The target was a DUF7344 domain-containing protein from Haloarculaceae, or possibly one domain of it: MSPASDGGSDTSLSREEMYSLLASRWRRYTLYCLFVYTTPVSLATVADTVAEFEHGVPAETIPDERLTVYMRLYHTHVPKLASAGVVDYDQSEDTLSPDTGLAQLEPYLRADALDDLDDHGSWPIER

The starting binder was a nanobody (VHH): QVQLVESGGGLVQAGGSLRLSCAASGYTFILQMMGWFRQAPGKEREGVAAMKLKDDSPLYADSVKGRFTISRDKGKNTVYLQMDSLKPEDTATYYCAASSISASSSDYDHWGQGTQVTVSS

The site on the target combined a largely nonpolar helical surface (Tyr29, Tyr32, Phe35, Val36, Phe53, Leu109, Leu117) with an acid-rich C-terminal stretch running from Asp115 through Trp123 to Arg127. The binder's CDR1 and CDR3 covered the helices, while CDR2 lay against the C-terminal stretch. Residues are numbered sequentially along each chain, without an antibody numbering scheme.

Every binding outcome here came from a computed assessment of a modelled interface, and neither structures nor outcomes were measured. Each trial was compared with the baseline, the best design up to that point.

## Trial 1

Ile101 to Gln and Ser105 to Lys, both in the binder's CDR3, made predicted binding far weaker. Ile101 had nestled among target Tyr29, Tyr32, Phe53 and Leu117, and Ser105 had touched target Val57. The variant could not be placed reliably. A polar amide probably suited that hydrophobic cluster poorly, although the lysine may have shared the blame.

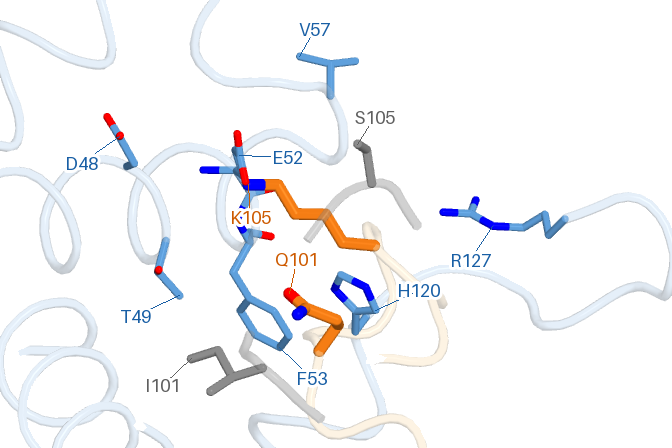
Ile101 to Gln and Ser105 to Lys, laid onto the baseline pose near target Thr49, Phe53 and Val57, with old side chains gray, new ones orange and target residues blue. Throughout, dashed lines are the polar contacts of just the one model drawn; the discussion ignores those that don't recur across predictions.

## Trial 2

With binder Leu59 to Val in CDR2, plus Ser100 to Met and Ser104 to Thr in CDR3, computed binding went down. Leu59 had rested on target Ile125, while Ser100 had grazed target Val36 and Ser104 target Glu52 and His120. No dependable pose emerged, so lost reach at position 59 could not be distinguished from crowding in CDR3.

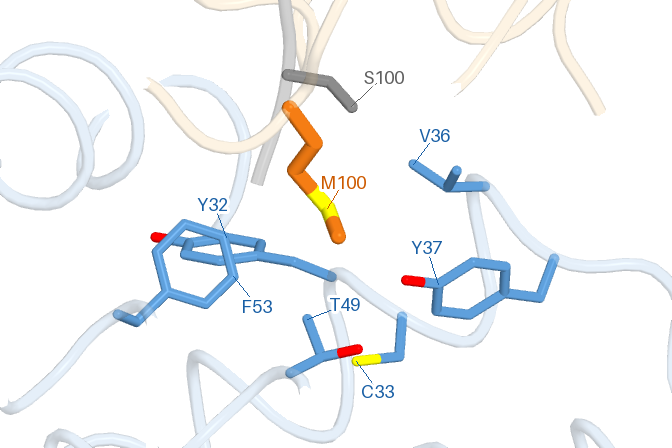
Ser100 to Met, with target Tyr32, Val36, Tyr37 and Phe53.

## Trial 3

Ser105 to Ile, alone in the binder's CDR3, gave weaker predicted binding. The serine's neighbor, target Val57, might have seemed a natural partner for a hydrophobic group, but the variant had no well-defined pose. This part of the loop may have needed a small, polar side chain.

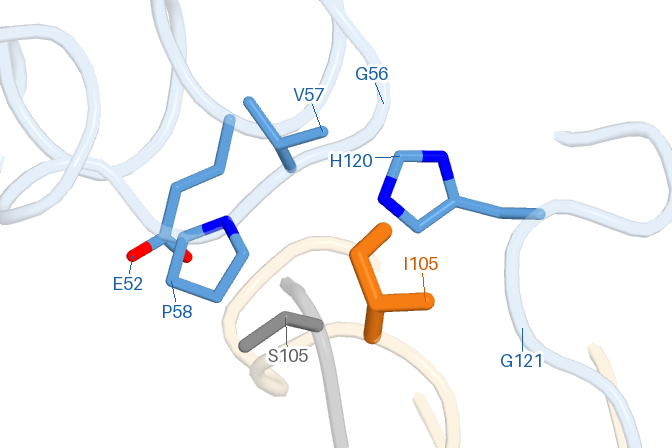
Ser105 to Ile, with target Glu52, Val57 and His120.

## Trial 4

Computed binding went down sharply with Ser102 to Arg in the binder's CDR3. The serine had lain against target Tyr37. Arginine is much longer and positively charged, but with no trustworthy model of the complex, the contacts did not explain why it fared badly in this baseline.

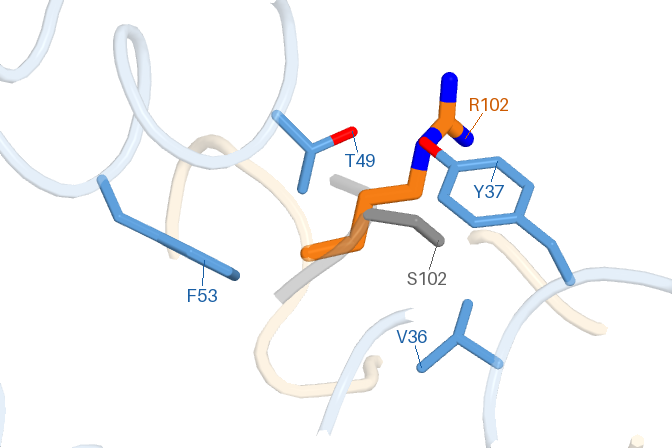
Ser102 to Arg, with target Val36, Tyr37 and Phe53.

## Trial 5

Tyr27 to Leu and Ile30 to Ala, in the binder's CDR1, left predicted binding much weaker. Tyr27 had leaned on target Phe35, and Ile30 on target Tyr32 and Val36. The variant's placement was uncertain. Removing a ring and cutting a branched chain back to a methyl group plausibly left too little to cover this nonpolar patch, though neither substitution was tested alone.

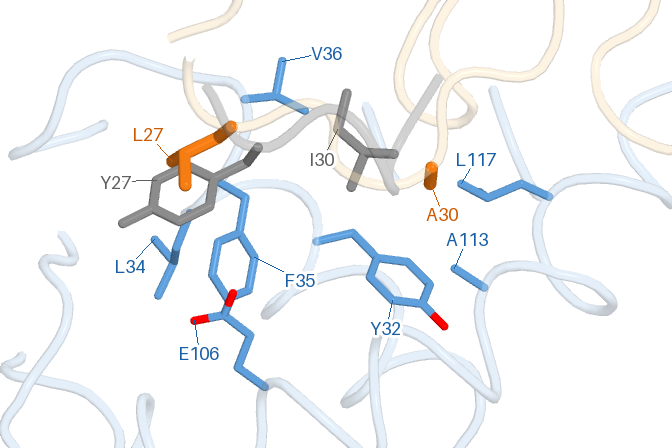
Tyr27 to Leu and Ile30 to Ala, laid onto the baseline pose near target Tyr32, Phe35 and Val36.

## Trial 6

Ser104 to Thr and Ser105 to Leu in the binder's CDR3 brought computed binding down. The first serine had brushed target Glu52 and His120, and the second had met target Val57. No reliable pose was found. The result fitted a preference for a small residue at position 105, but the threonine could also have contributed.

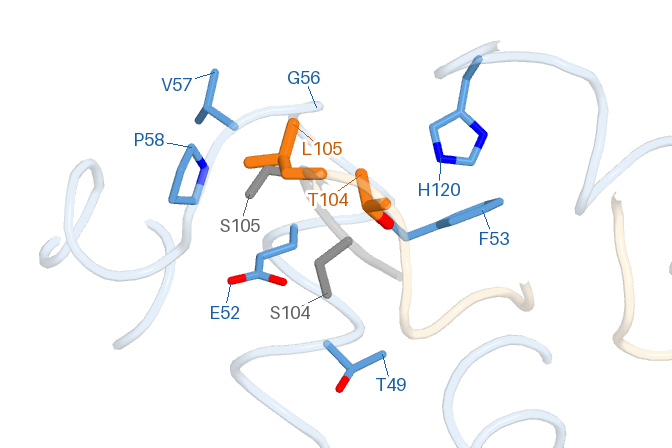
Ser104 to Thr and Ser105 to Leu, with target Glu52, Val57 and His120.

## Trial 7

Predicted binding was weaker after Lys52 to Arg in the binder's CDR2. The lysine had held no consistent contact, and the arginine only just reached target Asp118. The bulkier guanidinium kept the positive charge but formed no salt bridge, and these sparse contacts did not account for the decline.

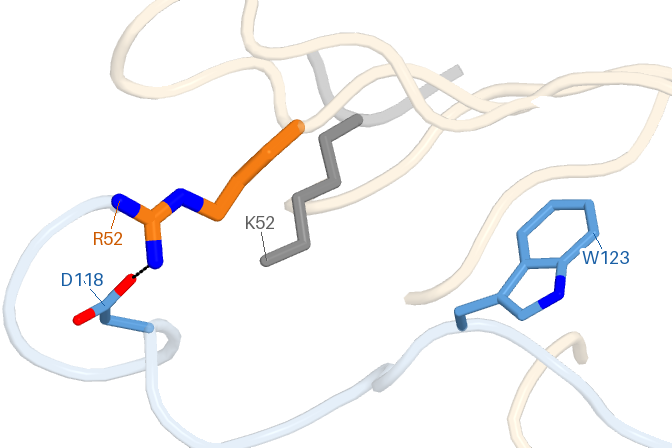
Lys52 to Arg, with target Asp118 and Trp123.

## Trial 8

Binder Leu59 to Arg in CDR2, with Ile101 to Val and Ser104 to Thr in CDR3, sent computed binding far down. The variant lacked a credible pose. It put a charge where leucine had met target Ile125, shortened the side chain lodged among target Tyr29, Tyr32, Phe53 and Leu117, and added a methyl group near target Glu52. Poorer hydrophobic packing was a plausible cause, but no single substitution could be blamed.

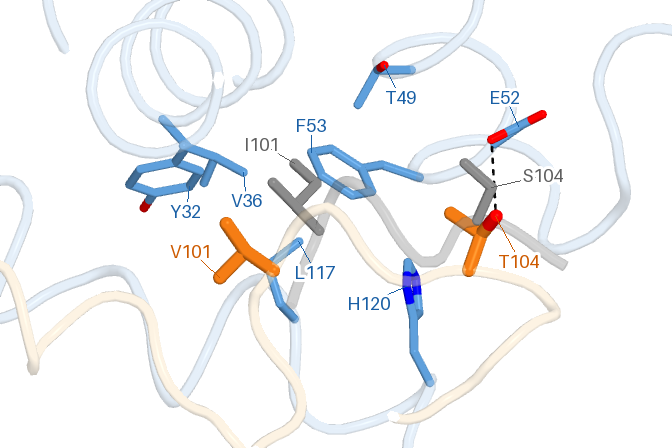
Ile101 to Val and Ser104 to Thr, with target Tyr32, Glu52, Phe53 and Leu117.

## Trial 9

Binder Tyr27 to His and Ile30 to Val in CDR1, with Asp107 to Tyr in CDR3, made predicted binding stronger. His27 kept a ring against target Phe35, and Val30 retained target Val36 while losing target Tyr32. Position 107 exchanged a salt bridge with target Arg127 for packing on target Pro124.

Elsewhere, binder Lys52 gained a salt bridge to target Asp118, binder Lys54 reached target Leu114, and the backbone of binder Ala103 hydrogen-bonded to target Tyr37. Binder Phe29 lost touch with target Ala113. Removing a negative charge near the acidic stretch may have helped, but the credit belonged to the set, and all three substitutions entered the baseline.

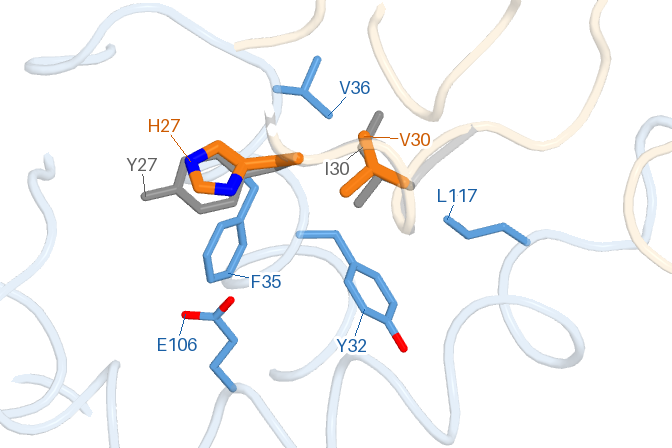
Tyr27 to His and Ile30 to Val, with target Tyr32, Phe35 and Val36.

## Trial 10

Binder Phe29 to Met in CDR1, with Tyr107 to Phe and Tyr108 to Trp in CDR3, gave much weaker predicted binding. Phe29 had spanned target Tyr32, Phe35, Leu109 and Arg110, and both tyrosines had rested on target Pro124. With no settled pose, the loss of a rigid ring, the loss of a hydroxyl and the bulk of tryptophan all remained possible causes.

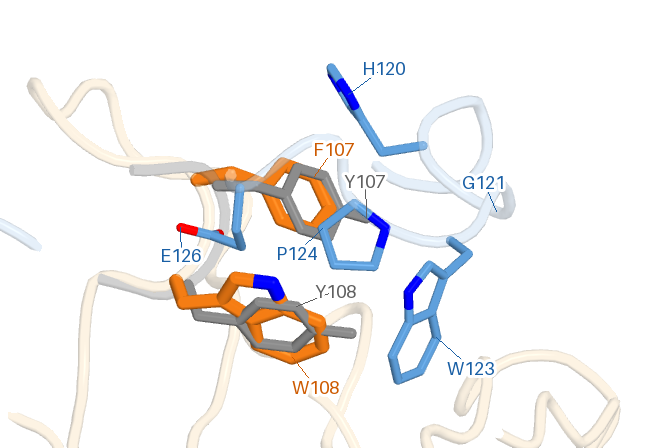
Tyr107 to Phe and Tyr108 to Trp, laid onto the baseline pose near target Trp123 and Pro124.

## Trial 11

Val30 to Phe in the binder's CDR1 drove computed binding steeply down. Valine had sat against target Val36, and the variant could not be positioned with confidence. Since both isoleucine and valine had been accommodated, the aromatic ring was probably too large for the space.

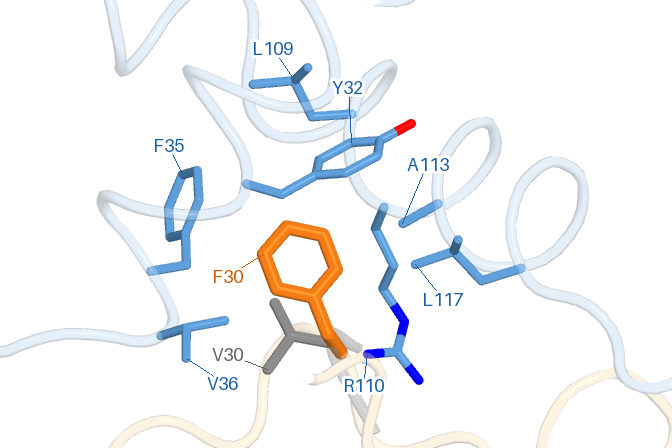
Val30 to Phe, with target Tyr32, Phe35 and Val36.

## Trial 12

Predicted binding became far weaker with binder Phe29 to Leu in CDR1 and Tyr107 to Ile in CDR3. The variant, which had no dependable pose, gave up one ring against target Tyr32, Phe35, Leu109 and Arg110 and another against target Pro124. Branched aliphatic chains may have been poor replacements for flat aromatic faces at one or both positions.

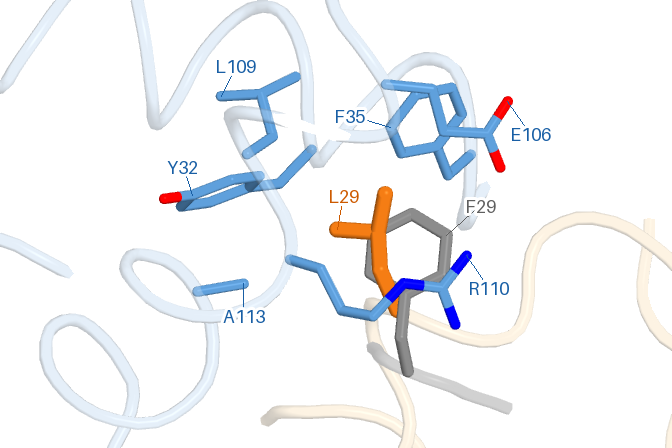
Phe29 to Leu, with target Tyr32, Phe35, Leu109 and Arg110.

## Trial 13

With Met33 to Ser in the binder's CDR1, computed binding went up. Methionine had touched target Trp123 in the starting design but had no lasting contact in this baseline, and neither did serine. Binder Gln32 newly packed against target Asp119 and binder Lys52 formed a salt bridge with it, while binder Lys54 lost target Leu114. The benefit therefore seemed indirect, perhaps because a smaller side chain let the acidic loop settle closer. Ser33 was carried forward.

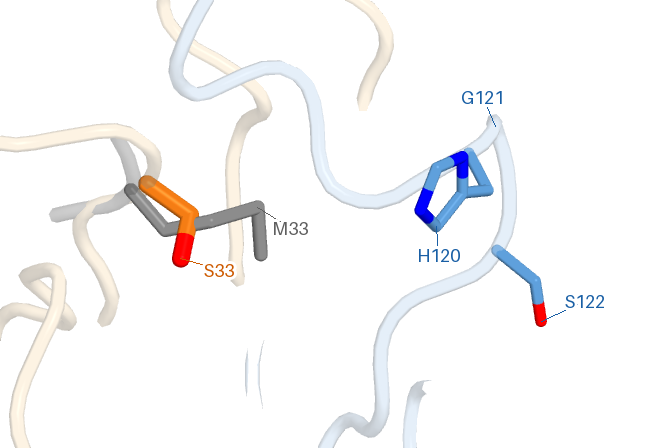
Met33 to Ser, with target His120, Gly121 and Ser122.

## Trial 14

Ala50 to Leu in the binder's CDR2 resulted in weaker predicted binding. Both side chains packed on target Trp123, but with leucine present, binder Tyr107 no longer did. Binder Phe29 picked up target Glu106. The larger side chain may have disturbed the fit between the tryptophan and the tyrosine.

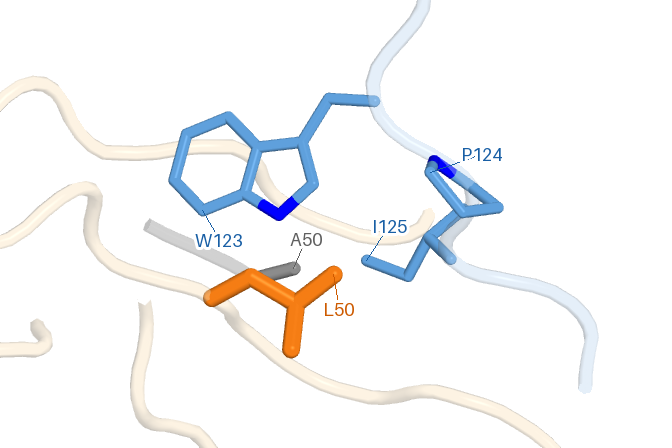
Ala50 to Leu, with target Trp123, Pro124 and Ile125.

## Trial 15

Computed binding went down heavily with binder Phe29 to Met in CDR1, plus Ser104 to Thr and Tyr107 to Asp in CDR3. Phe29 had covered the patch around target Tyr32 and Phe35, and Ser104 had skimmed target Glu52. Tyr107 had by now hydrogen-bonded to target Asp119 while packing on target Trp123 and Pro124. No reliable pose remained. Aspartate, though present in the starting design, might have been repelled by target Asp119, but its effect was not isolated.

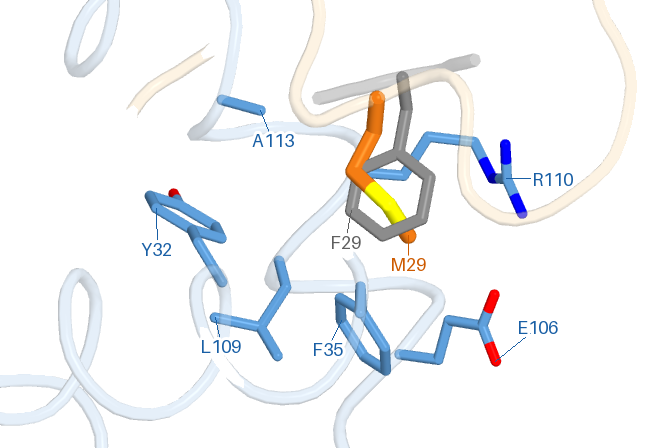
Phe29 to Met, with target Tyr32, Phe35, Leu109 and Arg110.

## Trial 16

After binder Ser57 to Thr in CDR2 and Tyr107 to His in CDR3, predicted binding was weaker. Position 57 lost its faint contact with target Trp123. His107 kept the hydrogen bond to target Asp119 and the packing on Pro124, but also missed Trp123. Binder Gln32 gained a hydrogen bond to the backbone of target Leu117, whereas binder Phe37 lost target Glu126 and binder Lys52 lost its salt bridge to Asp119. Thinner coverage of the tryptophan may have contributed.

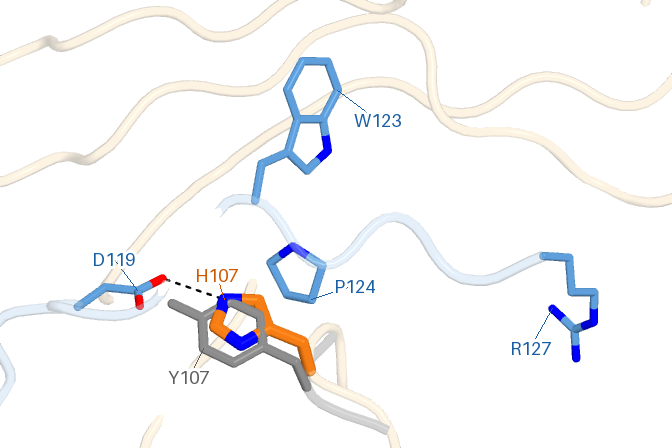
Tyr107 to His, with target Asp119, Trp123 and Pro124.

## Trial 17

Binder Gln32 to Arg in CDR1 and Ser102 to Arg in CDR3 gave stronger predicted binding. Gln32 had merely packed on target Asp119. Arg32 formed a salt bridge with it, as binder Lys52 lost its own, and also lay against target Phe53 and Leu117. Arginine's long hydrocarbon stem and charged tip appeared to suit this boundary between nonpolar and acidic surface.

Binder Arg102 kept the contact with target Tyr37, packed on target Val36 and hydrogen-bonded to that valine's backbone. The same substitution had fared very badly alone in trial 4, so its effect may have depended on Arg32 or on the intervening changes. Both arginines were retained.

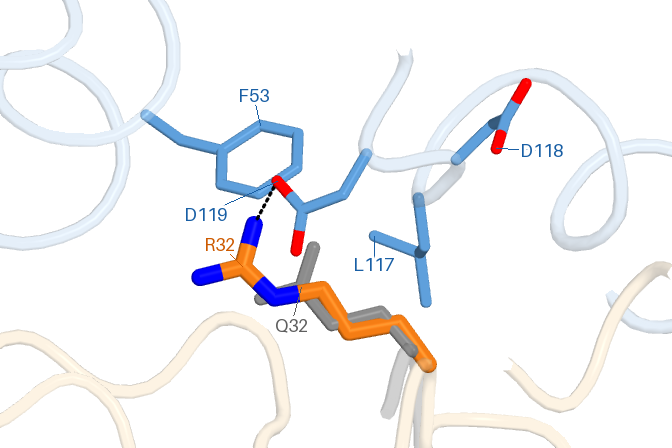
Gln32 to Arg, with target Phe53, Leu117 and Asp119.

## The final design

The best design overall came from trial 17: QVQLVESGGGLVQAGGSLRLSCAASGHTFVLRSMGWFRQAPGKEREGVAAMKLKDDSPLYADSVKGRFTISRDKGKNTVYLQMDSLKPEDTATYYCAASSIRASSSYYDHWGQGTQVTVSS

It carried Tyr27 to His, Ile30 to Val, Gln32 to Arg, Met33 to Ser, Ser102 to Arg and Asp107 to Tyr. Its predicted binding was far stronger than that of the starting design, and its interface was modelled with moderate confidence.

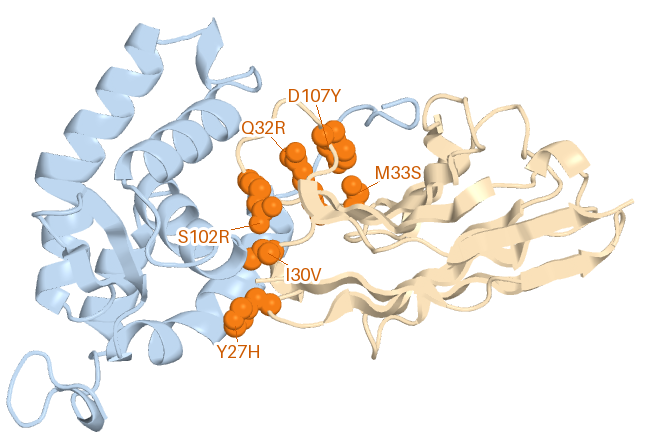
The whole final complex, with the target pale blue, the binder pale orange and the side chains that differ from the start as orange spheres.

## What the target wanted from a binder

On the helical surface, the predictions favored a close hydrophobic fit. Binder Phe29 covered target Tyr32, Phe35 and Leu109, and binder Ile101 sat among target Tyr29, Tyr32, Phe53 and Leu117. Every variant replacing either had much weaker predicted binding, although each carried other substitutions too. Beside them, the favored designs had a ring at binder position 27 and a compact branched side chain at 30.

Along the acidic stretch, the predictions favored positive charge, with binder Arg32, Lys52 and Lys54 pairing with target Asp119, Asp118 and Asp115. Binder Tyr107 supplied both a hydrogen bond to Asp119 and a ring against target Trp123 and Pro124, while binder Leu59 covered target Trp123 and Ile125. Arginine at binder position 102 was favored only in the later design, alongside Arg32.

The predictions also favored small side chains at binder positions 33, 50 and 105. They argued against phenylalanine at 30, leucine at 50, arginine at 52 and isoleucine at 105, and less directly against threonine at 104 or giving up the tyrosine at 107.